Side-chain changes in a minibinder against RNA pyrophosphohydrolase

The target is RNA pyrophosphohydrolase from Pseudomonadota, an enzyme that primes bacterial RNA for decay by removing phosphates from its 5′ end. The site considered here combines a nonpolar patch, rich in aromatic rings, with polar and charged residues on neighbouring strands and loops.

Target sequence: MDNLEYRSGVGIMLLNKDNLVFAACRNDMKEEAWQMPQGGLEAKETPEVGVLRELEEETGIPPRMVAIISHTKEWLTYDFPADLQASFFKNKYRGQRQLWFLARYLGRDEDININTDKPEFRAWKWVEPKQLPDLIVAFKKPLYEKILSEFSASL

Starting binder, 65 residues: MKLTKDEKRDVLKNRVEAILNEEPPEDDLSFAEAFDELLKDSSSEDRKEVFDEVAEFFERALFGR

Predicted structure:
């Protein structure tokens, strides 16, 4: 049975009280690449539940400290280059789709803890939203520009 | 060739990133062909280790795991 589906994920643009965005530096790359938190959905998980779970797993921020404002109107898709799809996914997935959430962090900076059980990040900071496309790895820049465009009226 | 296992891994990670950025490699090779050429004299254990590390890098780049 061919499964040409998108692998589903979620991401979160998390704002502090000054409308700066949470960005974190991956611990698996030599070059600095700062990204917003993201992760895959589990089989029966709603996107809202999943994004709050992923945020807590990556940053220690519990759901009670997060006020969700909105989400992108549609799933944002990324098709894998065919060469990589064949090599790493055995042509199982066409690509990835993500629903992105805009949210407000209600806690203190001191309560953020990226030293989790399975650390994904080595550093974090608050950044101006417009800086994000220049901070992320190049192949994610179009995605980040689309996210910023969708949320721009709220920033 | 003179490259260490770690250097071969890094070359292949850079190739994955270039493909993702739509910057085609100069040599016209697919990833599989480049992997086989770079690791042609490597043990099956080293080939598996390098492949798994590059695959993990790729998955984390896409999915944040």
């Amino acid at each position: 049975m061919d499964n040409l589906e998108y692998r589903s994920g979620v991401g979160i643009m998390l704002l502090n009280k000054d409308n700066l965005v949470f960005a974190a530096c991956r611990n698996d790359m030599k070059e600095e690449a700062w990204q917003m938190p993201q992760g895959g959905l589990e089989a029966k998980e709603t996107p809202e539940v999943g994004v709050l779970r992923e945020l807590e797993e990556e940053t220690g921020i519990p759901p009670r400290m997060v006020a969700i404002i909105s989400h992108t109107k549609e799933w944002l898709t990324y098709d894998f280059p065919a060469d990589l799809q064949a090599s790493f996914f055995k042509n199982k997935y066409r690509g990835q789709r993500q629903l992105w959430f805009l949210a407000r962090y209600l806690g203190r900076d001191e309560d953020i803890n990226i030293n989790t059980d399975k650390p994904e990040f080595r550093a974090w900071k608050w950044v101006e939203p417009k800086q994000l496309p220049d901070l992320i790895v190049a192949f994610k820049k179009p995605l980040y520009e689309k996210i910023l465009s969708e949320f721009s009226a709220s920033l | 060739m003179k490259l260490t296992k770690d250097e071969k891994r890094d070359v292949l990670k850079n190739r994955v990133e270039a493909i993702l950025n739509e910057e085609p490699p100069e040599d016209d090779l697919s990833f599989a062909e480049a992997f086989d050429e770079l690791l042609k004299d490597s043990s099956s254990e080293d080939r598996k280790e390098v492949f798994d590390e590059v695959a993990e890098f790729f998955e984390r780049a896409l999915f944040g795991r």

The nonpolar patch comprises target Tyr78, Phe80, Pro81, Leu84, Phe88, Phe89 and Phe139. The polar part includes target Arg7, Arg26, Gln38, Gln96 and the loop from Asp28 to Glu31. The binder meets the site mainly with its first and third helices. All structures here are computed, and every statement about binding is a prediction drawn from a modelled interface, not a measurement. Each mutant is compared with the parent sequence, meaning the best design at that point.

1. With D28G+F63I, predicted binding is stronger, and this mutant becomes the parent sequence. Binder position 28 lies in a loop and has no lasting contact with the target as either residue. In helix 3, Ile63 keeps the phenylalanine's packing against target Arg7, Phe80 and Gln96, gives up Phe89, and adds a backbone hydrogen bond to Gln38. The smaller side chain may let the backbone settle closer, but neither change is tested alone, so the gain belongs to the pair.

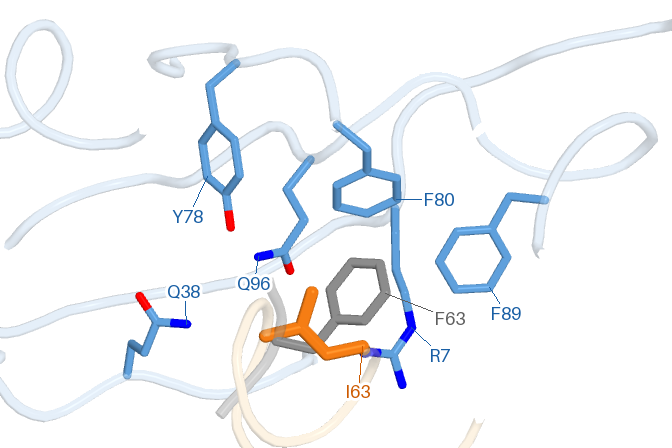
F63I near target Arg7, Gln38, Phe80 and Gln96, with the old side chain in gray, the new one in orange and target residues in blue. These views use one predicted model apiece and draw its polar contacts as dashes; the text follows the consensus of the predictions, so the two can differ.

2. I63H leaves predicted binding about the same, so isoleucine stays. Histidine loses the packing and backbone hydrogen bond of Ile63 and only grazes target Gln38, Gly39, Gly40 and Lys140. Meanwhile binder Glu59 gains a salt bridge with target Arg7, and binder Leu62 reaches target Phe89. These neighbours may make up the loss.

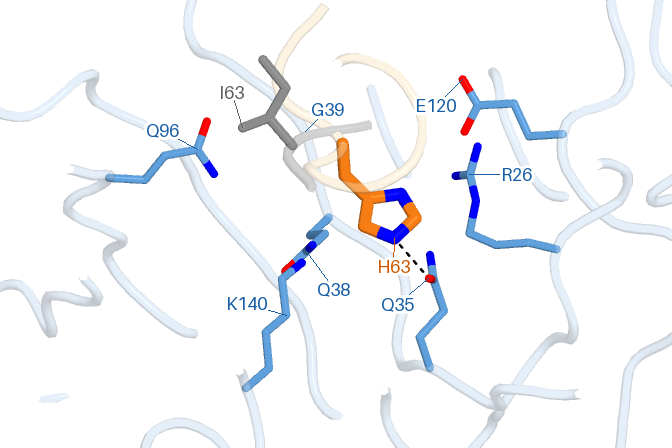
I63H beside target Gln38, Gly39, Gln96 and Lys140.

3. For A61L+L62Y the modelled interface is essentially level, and the pair is not kept. In helix 3, Leu61 replaces the faint contacts of alanine with packing against target Arg26, Val137 and Phe139 and a backbone hydrogen bond to Lys140. Tyr62 lies against target Tyr78, Phe80 and Phe139 but lacks the backbone hydrogen bonds of Leu62. A gain at one position may cancel a loss at the other.

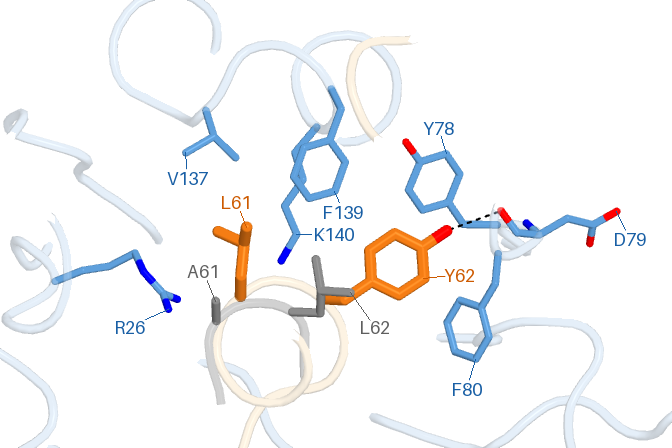
A61L+L62Y among target Arg26, Tyr78, Phe80, Val137 and Phe139.

4. E17W makes no appreciable difference to predicted binding, and the parent sequence stands. Glu17, in helix 1, rests along the target loop from Met29 to Glu31 and hydrogen-bonds to its backbone. Tryptophan instead lies against target Arg26, Met29, Ala33 and Val137. The broad indole ring apparently recovers through packing about as much as the hydrogen bonds supply.

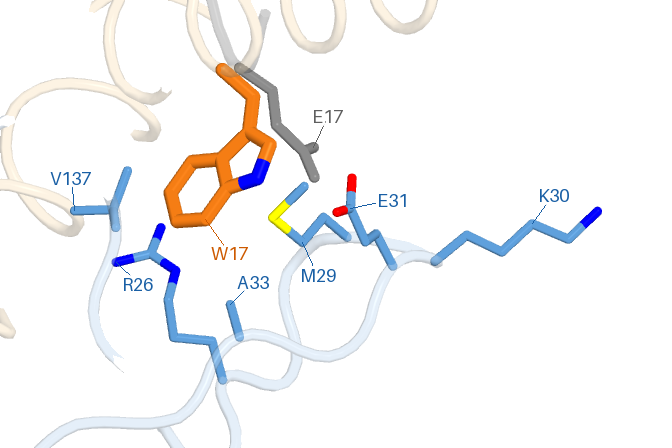
E17W with target Arg26, Met29, Lys30, Glu31, Ala33 and Val137.

5. Under G64H the modelled interface deteriorates, so glycine is retained. Both residues, in the binder's terminal loop, merely brush the target near Arg26 and Gln38. In the mutant, however, binder Ile63 loses its backbone hydrogen bond to target Gln38. Glycine allows backbone angles that other residues disfavor, and that freedom may help to position its neighbour.

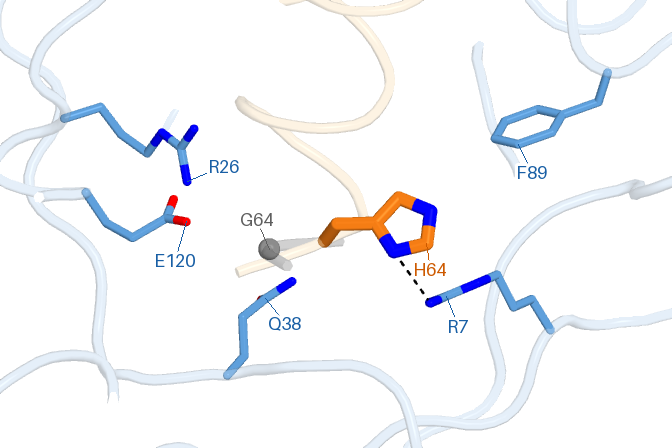
G64H near target Arg7, Arg26, Gln38 and Glu120.

6. L20P makes predicted binding far weaker and is discarded. Leu20, in helix 1, nestles against target Pro81, Leu84 and Phe139 and shares a backbone-to-backbone hydrogen bond with Phe139. The mutant cannot be placed reliably on the target, so its contacts are unknown. Proline lacks both leucine's reach and an amide hydrogen, and probably disturbs the packing and the helix together.

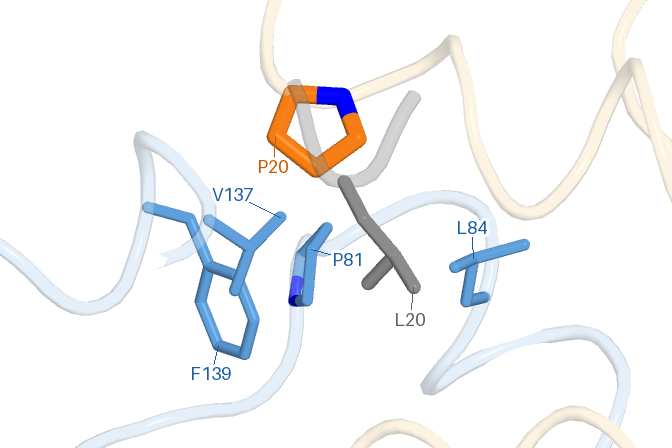
L20P laid onto the parent's pose, with target Pro81, Leu84, Val137 and Phe139.

7. After V54I, predicted binding is little changed, and valine remains. Either side chain packs from helix 3 against target Phe88. Both are nonpolar and β-branched, and the extra carbon seems to be accommodated without finding anything new to touch.

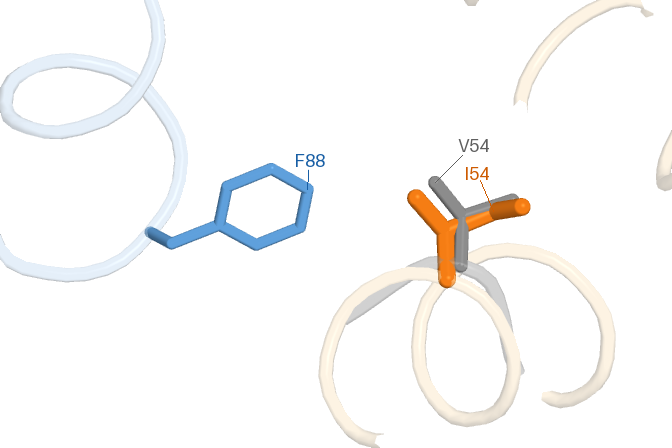
V54I beside target Phe88.

8. R65Q neither improves nor worsens the modelled interface noticeably, and is not carried forward. The binder's terminal arginine only skims target Arg7, Glu54 and Glu120, whereas glutamine hydrogen-bonds to Glu120. Contacts along helix 1 are both gained and lost. A hydrogen bond at a chain end may be worth little, since it competes with water and restrains a mobile residue.

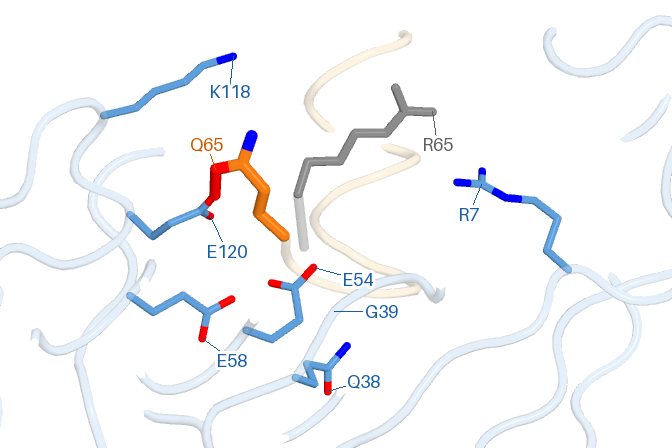
R65Q near target Arg7, Glu54 and Glu120.

9. With V16E+R60P, predicted binding is much weaker, and both changes are dropped. In the parent sequence, Val16 of helix 1 touches target Leu84, while Arg60 of helix 3 forms a salt bridge with target Asp28 and a backbone hydrogen bond to target Arg26. No trustworthy arrangement of the mutant complex emerges. A charge beside the nonpolar patch and a proline within a helix are both plausible causes, and their effects cannot be separated.

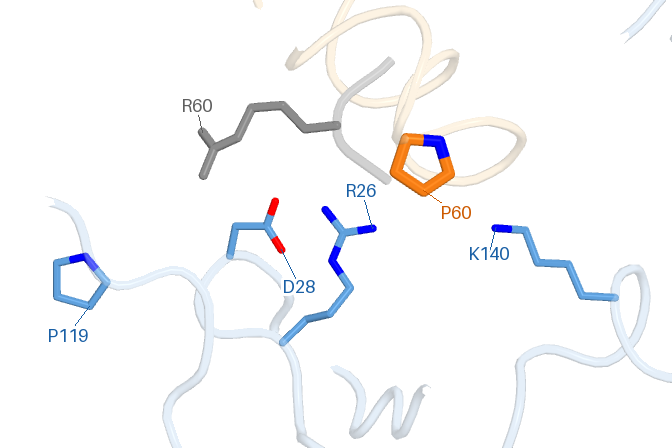
R60P with target Arg26, Asp28, Pro119 and Lys140.

10. N14Q+N21D gives weaker predicted binding, so the parent sequence is kept. Both positions lie in helix 1 and make only marginal contact. Gln14 loses a light touch on target Lys30, and Asp21 retains only one on target Ala138. Binder Glu22 also ceases to pack against target Phe139. A new negative charge next to Glu22 might unsettle this segment, but the contacts do not clearly explain the result or single out either change.

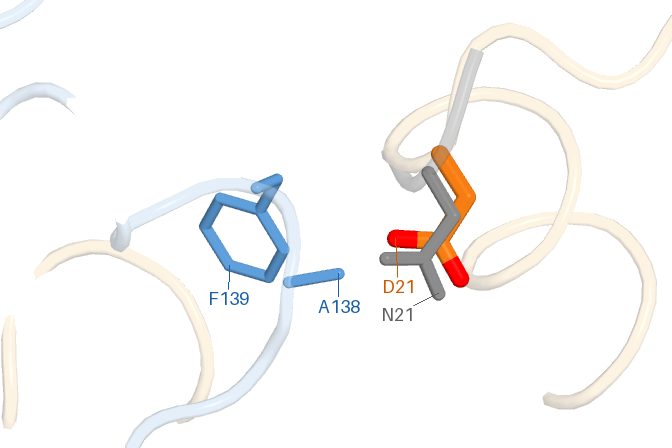
N21D near target Ala138 and Phe139, with the parent binder laid onto the mutant's pose.

11. I63Q yields a modelled interface on a par with that of the parent sequence, which keeps Ile63. Glutamine gives up packing against target Arg7 and Phe80 but hydrogen-bonds to target Gln96 and the backbone of Gly40. As with histidine, binder Glu59 and Leu62 gain contacts. Position 63 thus appears to accept polar or nonpolar residues, in keeping with its mixed surroundings.

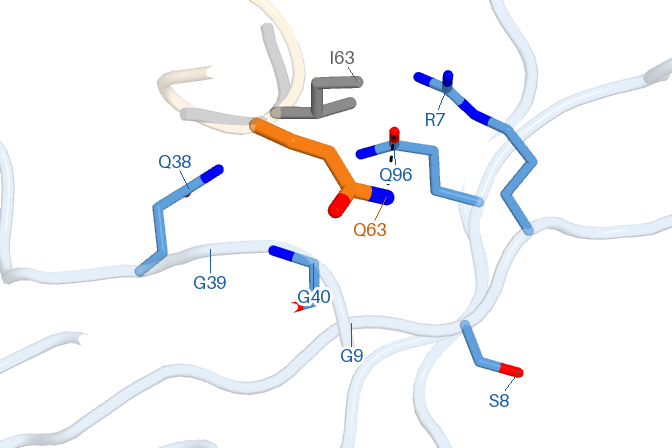
I63Q among target Arg7, Gln38, Gly39, Gly40 and Gln96.

12. With V54Y+E59L the modelled interface deteriorates sharply, and the mutant is set aside. These helix 3 positions still touch target Phe88 and Phe89, respectively. Some packing is lost elsewhere, including that of binder Leu20 on target Pro81, but the contacts do not account for so large a decline. Tyrosine may be too bulky where valine and isoleucine fit, or the glutamate's charge may matter near target Arg7.

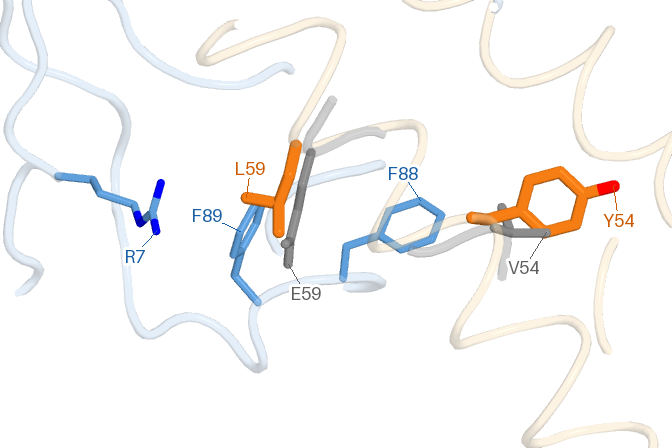
V54Y+E59L beside target Arg7, Phe88 and Phe89.

13. F58V makes predicted binding far stronger, and this mutant becomes the parent sequence. Phe58, in helix 3, contacts target Phe80, Leu84, Phe88 and Phe89, whereas valine touches only Phe88. Binder Leu62 gains packing against target Phe89, although it loses a backbone hydrogen bond to target Lys140. The contacts alone do not explain the gain. One interpretation is that the large ring crowds an already aromatic patch and valine lets the helix seat more comfortably. Touching more residues need not mean fitting better.

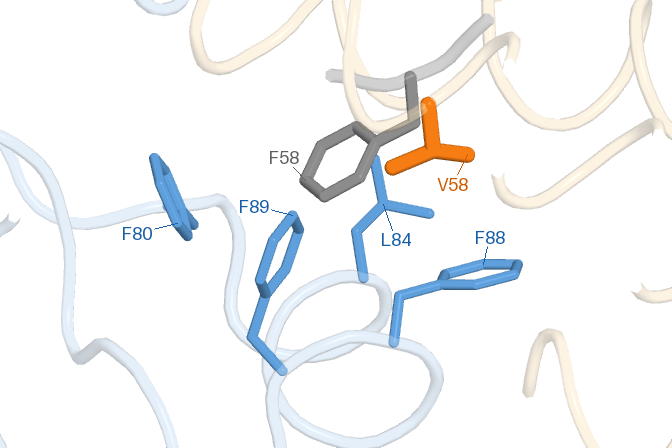
F58V with target Phe80, Leu84, Phe88 and Phe89.

14. Following F57V, predicted binding holds roughly steady, and phenylalanine stays. Phe57 packs from helix 3 against target Asp28 and Met29, while valine scarcely reaches Asp28. Binder Arg60 gains packing on target Asp28, and binder Val58 on target Leu84, perhaps in compensation. The same substitution therefore has different effects at adjacent positions, which face different parts of the target.

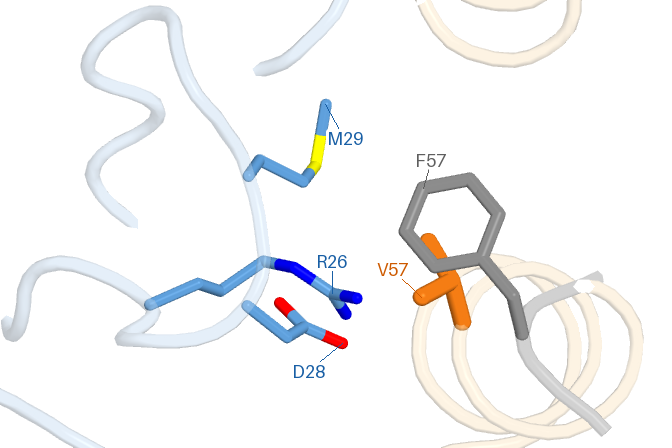
F57V near target Arg26, Asp28 and Met29.

15. For F31K, predicted binding is far weaker, and the change is rejected. Binder Phe31, in helix 2, lies against target Phe88 and makes a backbone hydrogen bond to target Asp83. The mutant has no dependable modelled position on the target. A flexible, charged lysine is probably a poor substitute for ring-against-ring packing, and it may also loosen the binder's own fold.

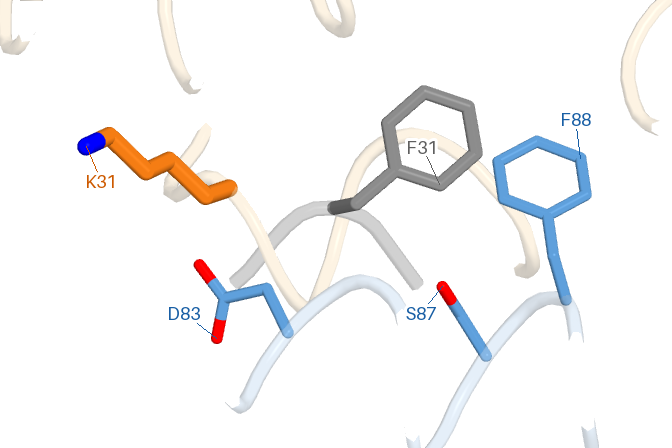
F31K beside target Asp83, Ser87 and Phe88.

16. A61E leaves the modelled interface about as favorable as before, and alanine is retained. Where Ala61 of helix 3 makes only glancing contact, glutamate packs against target Arg26 and Met29 and forms a salt bridge with Arg26. It also comes close to the negative charge of target Asp28, so repulsion and the cost of shedding water may offset the attraction.

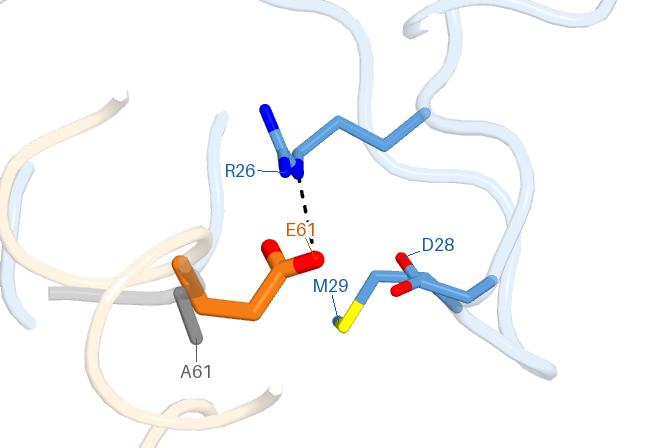
A61E with target Arg26, Asp28 and Met29.

The best design overall is mutant 13, which carries D28G+F58V+F63I. Its predicted binding is far stronger than that of the starting binder, and its interface is modelled with confidence.

Final sequence: MKLTKDEKRDVLKNRVEAILNEEPPEDGLSFAEAFDELLKDSSSEDRKEVFDEVAEFVERALIGR

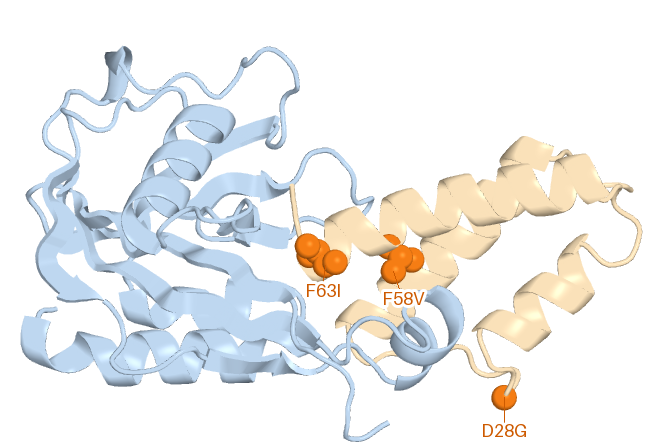
The whole final complex, with the target in pale blue, the binder in pale orange and the side chains that differ from the start as orange spheres.

The predictions favor a binder that covers the target's nonpolar patch with hydrophobic side chains of suitable size. Binder Val16, Ile19 and Leu20 together cover target Pro81, Leu84 and Phe139, while binder Phe31, Phe51, Val54, Ala55 and Val58 surround target Phe88. The clearest gain comes from compact valine in place of phenylalanine at position 58. Binder Leu62 and Ile63 combine packing with backbone hydrogen bonds to the target's strands, and binder Glu17 and Arg60 provide polar contacts with the target loop from Asp28 to Glu31.

Binder positions 17, 57, 61, 63 and 65 tolerate quite different side chains, although new hydrogen bonds or salt bridges there bring no clear predicted gain. The changes to avoid are proline at 20, lysine at 31 and, less severely, histidine in place of Gly64. The predictions also strongly disfavor V16E+R60P and V54Y+E59L, and more moderately N14Q+N21D, each judged only as a pair.